Researcher: A proline sits between a histidine and an alanine on a loop of our target, a bacterial CoA-binding domain-containing protein. The binder is a nanobody, numbered sequentially along its chain.

The target sequence is MSKNKQTVAVLGASPKPQRYSNKAVNLLLEHGHHVIPVHPAIAEIGGLTVVASVAEIGMKVDTLTLYVSETLSNPLIGDILALNPGRVIFNPGTENPTLKSALEQQGISAEEACTLVLLNTGQF

The starting nanobody is EVQLVESGGGLVQTGDSLRLSCAASGSSSNFDNMAWFRQAPGKQRELVARVYSSGTIIYADFAKVRFTISRDTAKQTVYLQMSSLRPEDTAVYYCAVDYDWVLYWGQGTQVTVSS

Folding the sequences together gives this model.
């Protein structure tokens, strides 16, 4: 029985194979994680139902991995704090010092890392 | 600033039909999606139906047969046509829209279905 399987929300998920967020969804599934893709304009990615907003997620999330810029994540800080994930990963280009500070004040682990690298090296 | 006004709720009998409307204002742009949610007493808010700007429509399982979502783009209005209503459909119905990655909610309209 696998240990360390997580519920993972992917904010900024994409159906386009060339996008890192698409590769992340696929690799997370290959590793046996429960994946919740999040995007307001896309209904489905690879047979998975897409949730339009983090505010609509009604279950505990172990990891929220960000594939959106600071400009997009700033208005979402309140919703992300309310989600209360176990950890937030800032992928390259998604760094947000204001959000990171807010997460740390709530006791939520926040790290700047590449999700694909963490998965491929067994460090996810 | 986006503002949403729901209307059309009320008290009806089992088997009746009801049409909810939600008018959106405060934005000149198309919304990414428009949706109806409902919240029954003591329950979590749940999706009823959503229509995307692409025209794609998603329904919750309980809504697929009896409810129809539609929109009038010229009026920036989304509708929920409910038929064959049952007492378990009793809830506050909320309109929601996604604009520029932010989710906006209406104040809700009460639907009560009596036996």
């Amino acid at each position: 029985m696998s240990k360390n399987k997580q519920t993972v929300a992917v904010l900024g998920a994409s159906p386009k194979p060339q996008r890192y967020s698409n590769k992340a969804v696929n690799l997370l599934l290959e590793h046996g994680h429960h994946v919740i893709p999040v995007h307001p304009a896309i209904a489905e990615i690879g047979g998975l139902t897409v949730v339009a907003s983090v505010a609509e997620i009604g279950m505990k999330v172990d990891t929220l991995t960000l594939y959106v810029s600071e400009t997009l994540s700033n208005p979402l800080i309140g919703d992300i704090l309310a989600l209360n994930p176990g950890r937030v990963i800032f992928n390259p280009g998604t760094e947000n010092p204001t959000l990171k500070s807010a997460l740390e004040q709530q006791g939520i682990s926040a790290e700047e890392a590449c999700t694909l690298v963490l998965l491929n090296t067994g460090q996810f | 600033e986006v503002q949403l006004v729901e209307s059309g709720g009320g008290l009806v009998q089992t088997g009746d039909s009801l049409r909810l409307s939600c008018a959106a204002s405060g934005s000149s742009s198309n919304f990414d999606n428009m949706a109806w949610f409902r919240q029954a007493p003591g329950k979590q808010r749940e999706l009823v139906a959503r229509v995307y700007s692409s025209g794609t429509i998603i329904y919750a399982d309980f809504a697929k047969v009896r409810f129809t979502i539609s929109r009038d783009t010229a009026k920036q209005t989304v509708y929920l046509q409910m038929s064959s209503l049952r007492p378990e459909d009793t809830a506050v119905y909320y309109c929601a829209v996604d604009y520029d990655w932010v989710l906006y909610w209406g104040q809700g309209t009460q639907v009560t279905v009596s036996s």

How do they meet?

Modeller: That proline is the target's P40, and the nanobody's three CDR loops gather around it, while neighbouring strands and helices complete the site. All structures and binding effects here are computed predictions, with nothing measured.

Researcher: The first round makes two replacements in the binder, R50E/V102I. If they were the only differences from the starting design, would binding remain the same?

Modeller: No, it is predicted to decrease sharply. R50 in CDR2 lies against target A52 and forms a salt bridge with E56, while V102 in CDR3 touches P75. The variant has no reliable docked position. Glutamate would plausibly repel E56, but the two changes cannot be separated. The starting design stays as the current lead.

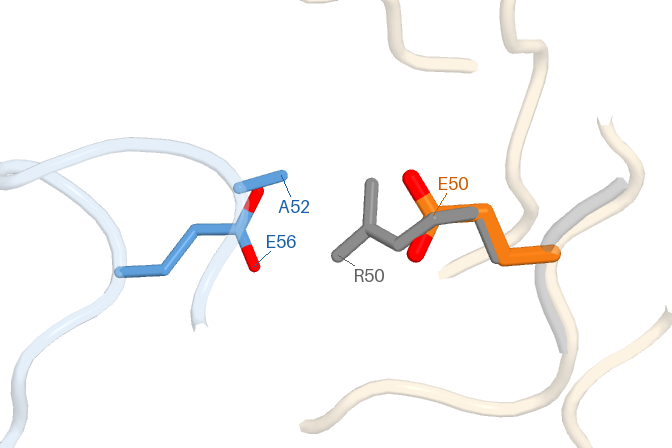
R50E overlaid on the earlier pose near A52 and E56, with the old side chain gray, the new one orange and target residues blue. Only one of the repeated predictions is pictured each time, with dashes for its possible hydrogen bonds; the text counts only contacts that most of the models share.

Researcher: Might the W101L variant be expected to bind more poorly?

Modeller: Yes, much poorer binding is expected. W101 in CDR3 fills a largely hydrophobic pocket formed by target L11, G12, H39, P40, V68 and L72. With leucine, no convincing complex emerges, perhaps because it lacks a broad, flat ring.

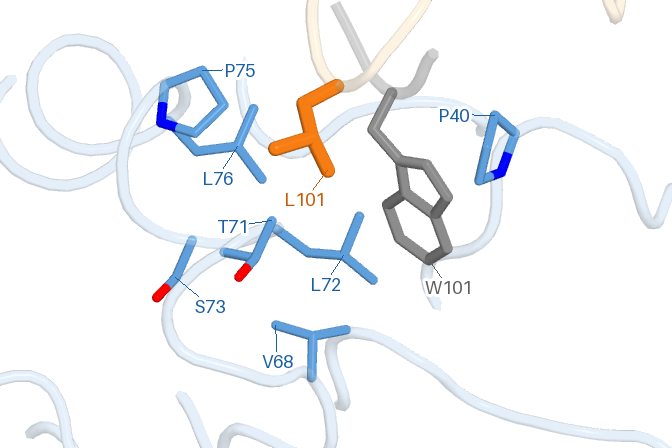
W101L overlaid on the earlier pose near target P40, V68, L72 and L76.

Researcher: Up, down or flat: binding after N33S?

Modeller: Far down, by prediction. N33 in CDR1 hydrogen-bonds to the backbone of target P40. Serine can also donate a hydrogen bond but may be too short to reach, and the binder's placement becomes uncertain.

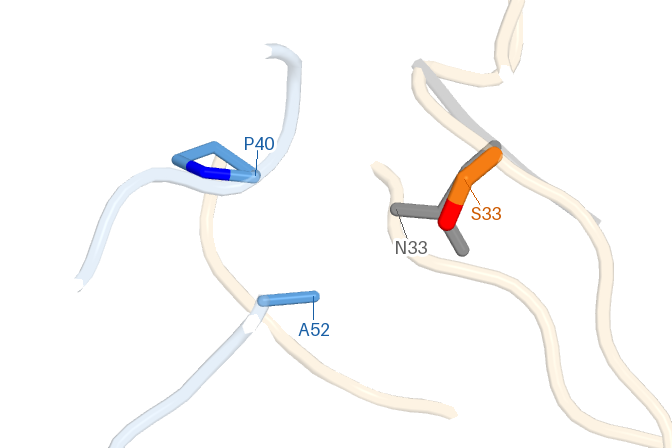
N33S beside target P40 and A52.

Researcher: With Y52I as the only difference, would binding hold steady?

Modeller: No, the modelled binding falls steeply. The binder's Y52, in CDR2, covers target P40, A41, I42 and A43. Isoleucine gives no dependable pose, which suggests that a compact, branched side chain cannot cover that stretch of loop.

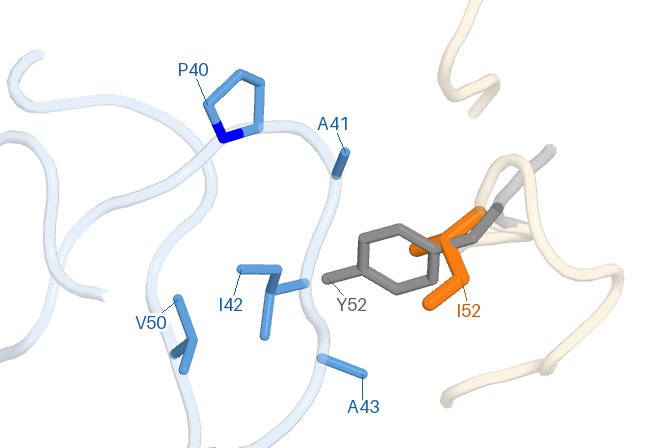
Y52I overlaid on the earlier pose along target residues P40 to A43.

Researcher: Should we expect W101F to bind more poorly?

Modeller: No, it is predicted to bind better, and it becomes the current lead. Phenylalanine keeps the tryptophan's pocket contacts and adds target L76. A smaller, wholly nonpolar ring may settle more comfortably among these aliphatic side chains.

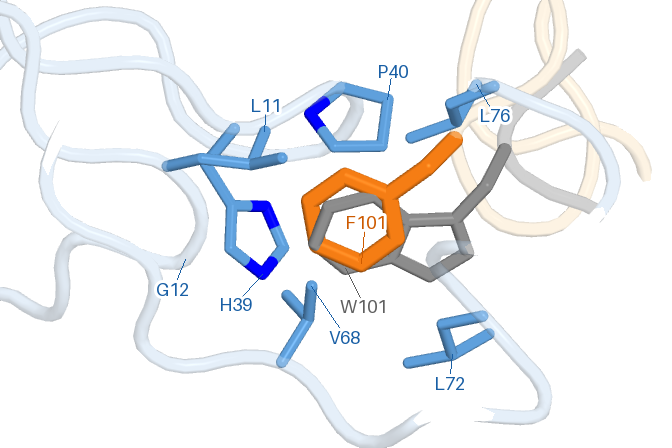
W101F among target L11, H39, P40, V68, L72 and L76.

Researcher: With F101 in place, is binding up, down or flat after D32E?

Modeller: About flat in the prediction. This CDR1 residue rests on target P40 and A41 as either aspartate or glutamate. The longer side chain keeps the charge and finds no new partner, so the lead retains D32.

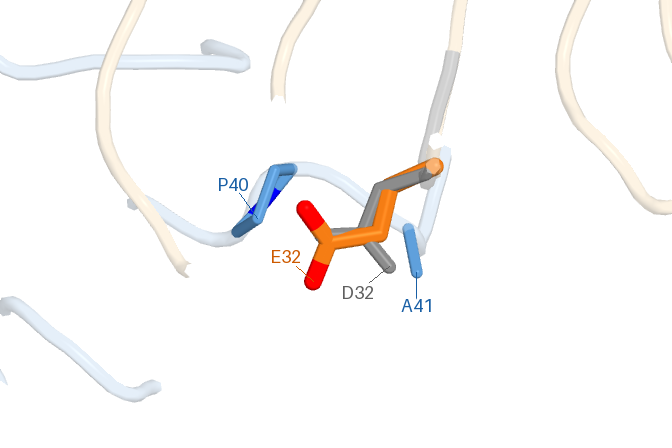
D32E beside target P40 and A41.

Researcher: If N33S were the only change to this lead, would binding stay the same?

Modeller: No, a large decrease is predicted again. The lead's asparagine still bonds to the target's P40 backbone, and the serine variant has no trustworthy pose. Having F101 does not appear to compensate.

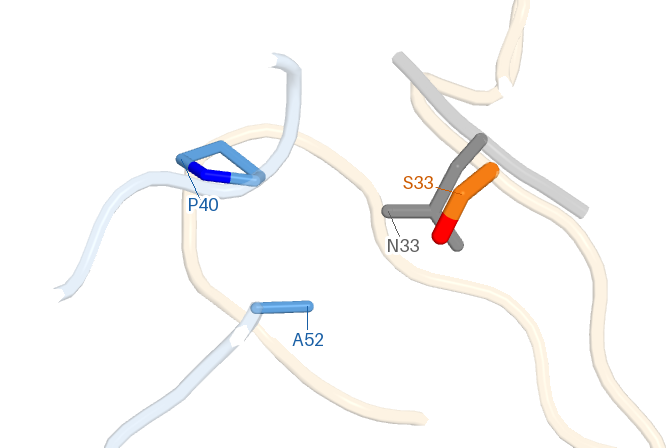
N33S near target P40 and A52.

Researcher: Might D32S/V102S be expected to bind more poorly?

Modeller: Yes, it should bind far more poorly. D32 touches target P40 and A41, and V102 touches P75, but with two serines the complex is unresolved. Losing valine's nonpolar contact with the proline could matter, though neither replacement is tested alone.

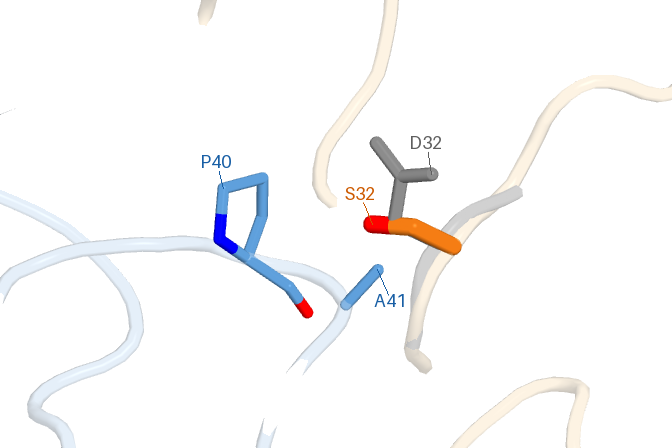
D32S overlaid on the earlier pose beside target P40 and A41.

Researcher: Which way does binding go after D32W/R50I?

Modeller: Sharply down, as computed, with no credible docking. Isoleucine cannot make R50's salt bridge to target E56, and tryptophan puts much more bulk beside P40 and A41. Either could be responsible.

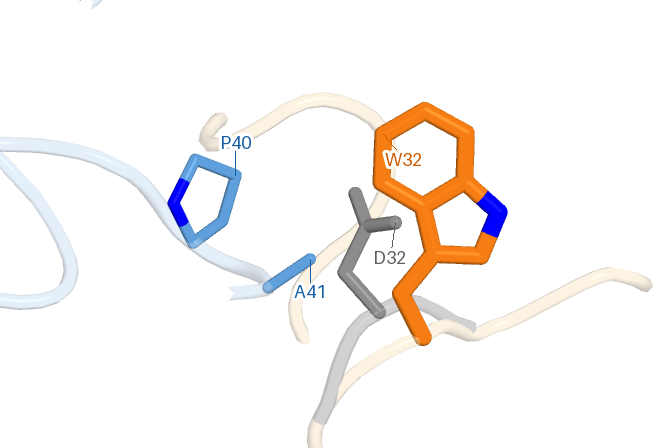
D32W overlaid on the earlier pose beside target P40 and A41.

Researcher: Would binding be unchanged by Y52I, now alongside F101?

Modeller: No, it is again predicted to drop a long way. Tyrosine spans the target loop from P40 to A43, whereas isoleucine leaves the binder without a settled position. The loss appears with either ring at binder position 101.

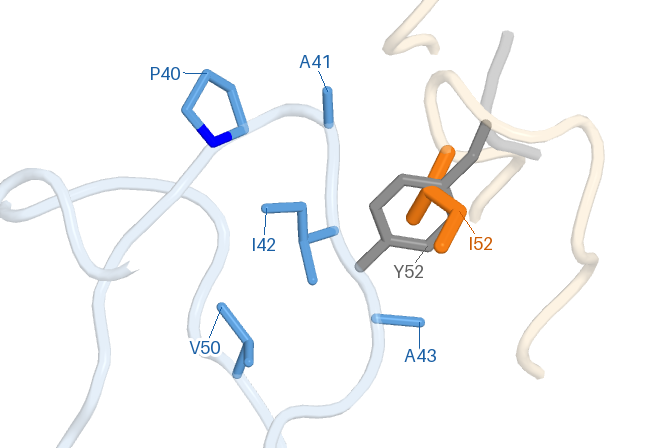
Y52I overlaid on the earlier pose near target P40 to A43 and V50.

Researcher: Is N33Y/F101Y likely to bind more poorly?

Modeller: Yes, far weaker binding is expected, and no pose is well supported. One tyrosine replaces the small amide that bonds to target P40. The other brings a hydroxyl into the greasy pocket around L11 and V68. Crowding and a buried polar group are both possible causes.

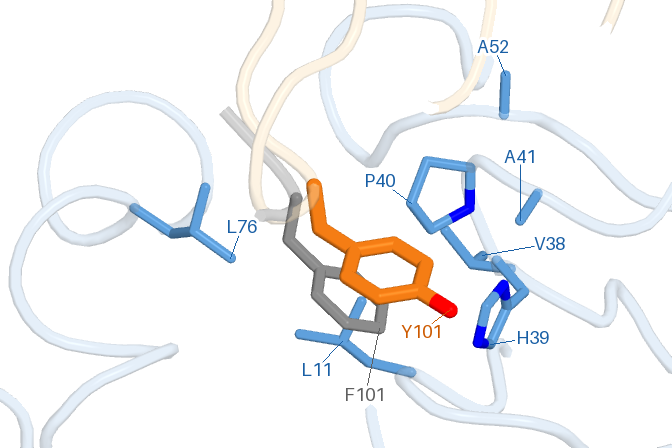
F101Y overlaid on the earlier pose near target L11, V38, H39, P40 and L76.

Researcher: Up, down or flat after Y52M?

Modeller: Predicted binding goes far down. Methionine is long and hydrophobic, yet the tyrosine's contacts with target P40 to A43 give way to an uncertain arrangement. A flexible chain may be a poor substitute for a rigid ring.

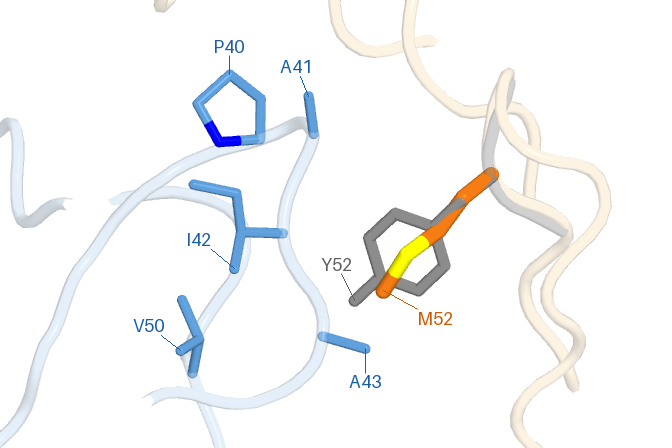
Y52M overlaid on the earlier pose along target residues P40 to A43.

Researcher: If F101I were the sole difference, would binding remain the same?

Modeller: No, the model has it decreasing greatly. F101 reaches across the target pocket from L11 and H39 to L72 and L76, while isoleucine yields no clear complex. Together with the leucine result, this implies that hydrophobicity alone is insufficient here.

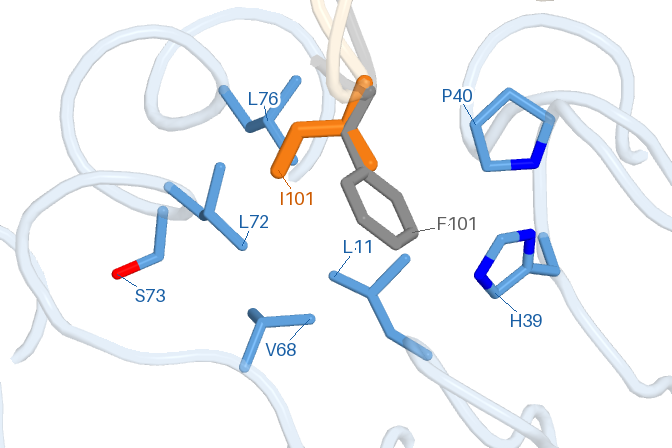
F101I overlaid on the earlier pose near target L11, H39, P40, V68 and L72.

Researcher: Might D32G/D98G be expected to bind more poorly?

Modeller: No, better binding is predicted, and both glycines enter the current lead. G32 only grazes target P40 and A41, where D32 rested. D98 in CDR3 touched P40 but held its negative charge close to target E56, and G98 makes no lasting contact. Relief of that repulsion may outweigh the lost packing, although this round cannot assign credit to either replacement.

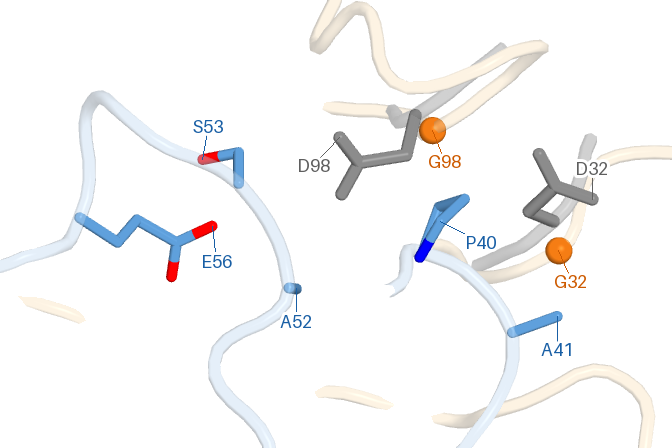
D32G/D98G near target P40, A41, S53 and E56.

Researcher: From that lead, does Y52L send binding up, down or nowhere?

Modeller: Steeply down, in the model. Y52 now lies on target A41, I42 and A43, whereas leucine just brushes P40, A41 and I42. The binder shifts, N33 loses its hydrogen bond to P40, and the binder's D100 and F101 both leave target L72. The tyrosine therefore seems to help position the other loops.

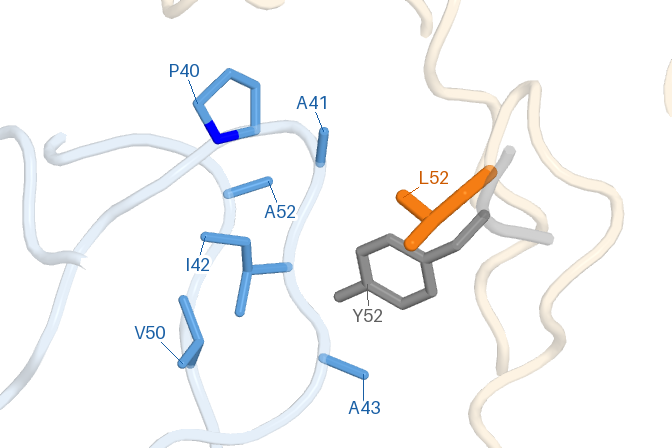
Y52L beside target residues P40 to A43.

Researcher: Would binding stay as it is with Y52N alone?

Modeller: No, a large fall is predicted. Asparagine is short and polar, probably a poor match for the target's A41, I42 and A43, which the ring covers. The binder's position can no longer be assigned with confidence.

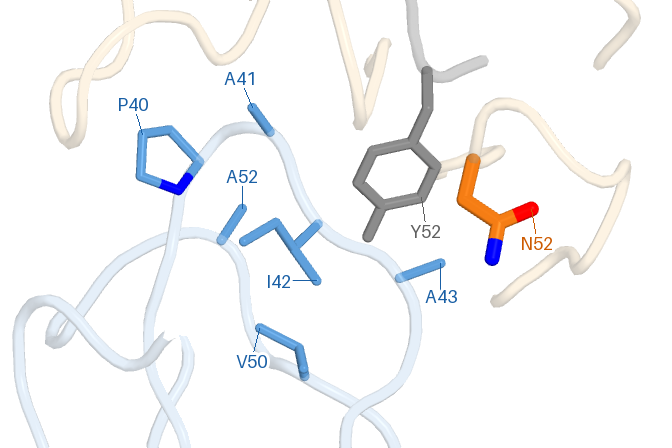
Y52N near target P40 to A43, V50 and A52.

Researcher: Would you expect poorer binding from Y52F/F101W?

Modeller: Yes, it is expected to be much poorer. Both new rings touch the same target residues as the old ones, and the only contact lost is between binder D100 and target L72, which hardly explains so large a drop. Tryptophan already fared worse than phenylalanine at 101, so we cannot pin this on the missing hydroxyl at 52.

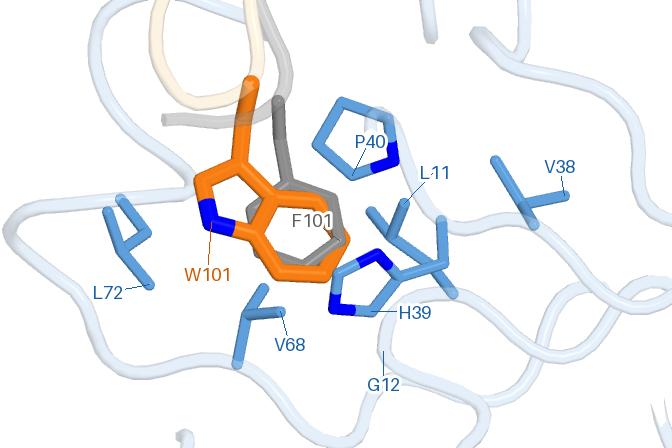
F101W among target L11, V38, H39, P40, V68 and L72.

Researcher: Up, down or flat: binding after G32E?

Modeller: Up, by prediction, making this the current lead. Glutamate packs against target P40 and A41, which glycine scarcely reached. F101 gains contact with target V38 and a backbone hydrogen bond to S53, while R50 loses its contact with A52. Glutamate was no better than aspartate earlier, so the benefit may come from having a side chain here again.

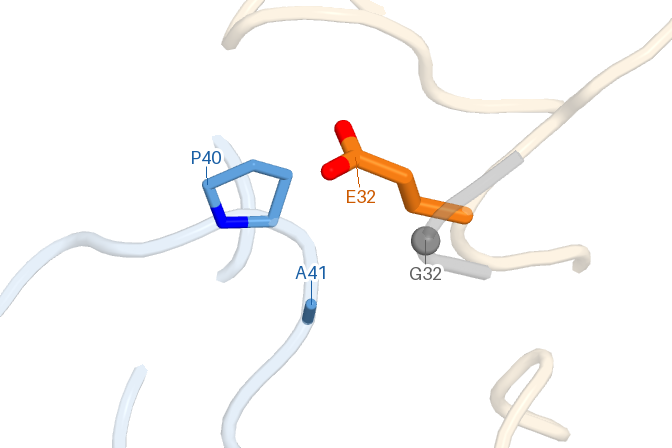
G32E beside target P40 and A41.

Researcher: If N33D were the only difference from the current lead, would binding remain the same?

Modeller: No, it is predicted to decrease sharply, with no reliable pose. Aspartate has nearly asparagine's shape, but is charged and lacks the amide's donor group. Proline has no backbone NH, so N33 presumably donates to the carbonyl of target P40, which aspartate would be unable to do.

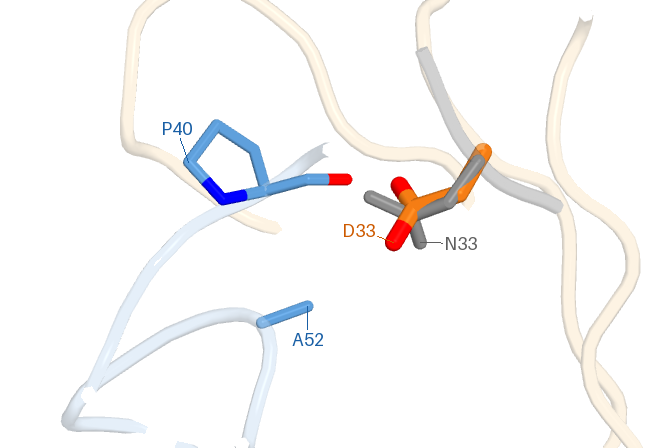
N33D overlaid on the earlier pose near target P40 and A52.

Researcher: Which design comes out best overall?

Modeller: The one carrying D32E/D98G/W101F relative to the start. It is predicted to bind far better than the starting nanobody, and its modelled interface is confident.

Its sequence is EVQLVESGGGLVQTGDSLRLSCAASGSSSNFENMAWFRQAPGKQRELVARVYSSGTIIYADFAKVRFTISRDTAKQTVYLQMSSLRPEDTAVYYCAVGYDFVLYWGQGTQVTVSS

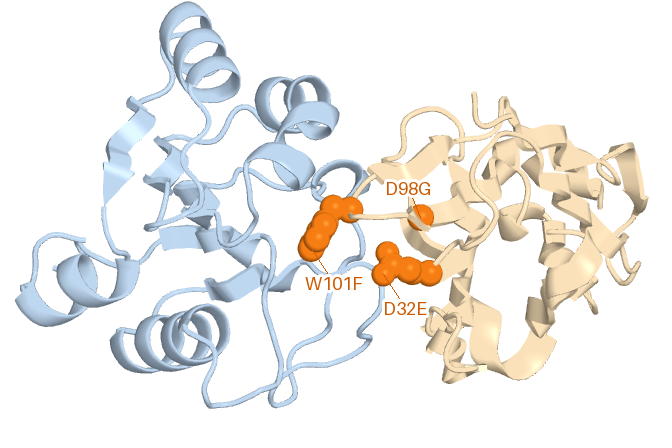
The whole final complex, with the target pale blue, the binder pale orange and side chains that differ from the start as orange spheres.

Researcher: What does this target want from a binder?

Modeller: The predictions favor a close fit around the target's P40, carried by three binder positions. At 101 they favor phenylalanine, in the pocket lined by L11, V38, H39 and V68. At 52 they favor tyrosine, lying along P40 to A43. At 33 they favor asparagine, apparently for its reach and its ability to donate a hydrogen bond to the P40 backbone.

Around that core, binder position 32 does better with glutamate than glycine against P40 and A41. R50 supplies a positive partner for target E56, and G98 keeps a second acid away from it, though neither position is varied alone. In supporting roles, the binder's F37 and L103 also touch E56, I58 meets A43, and D100 meets L72.

The predictions argue against non-aromatic side chains at 52 or 101, against serine or aspartate at 33 and, more tentatively, against negative charge facing the target's E56.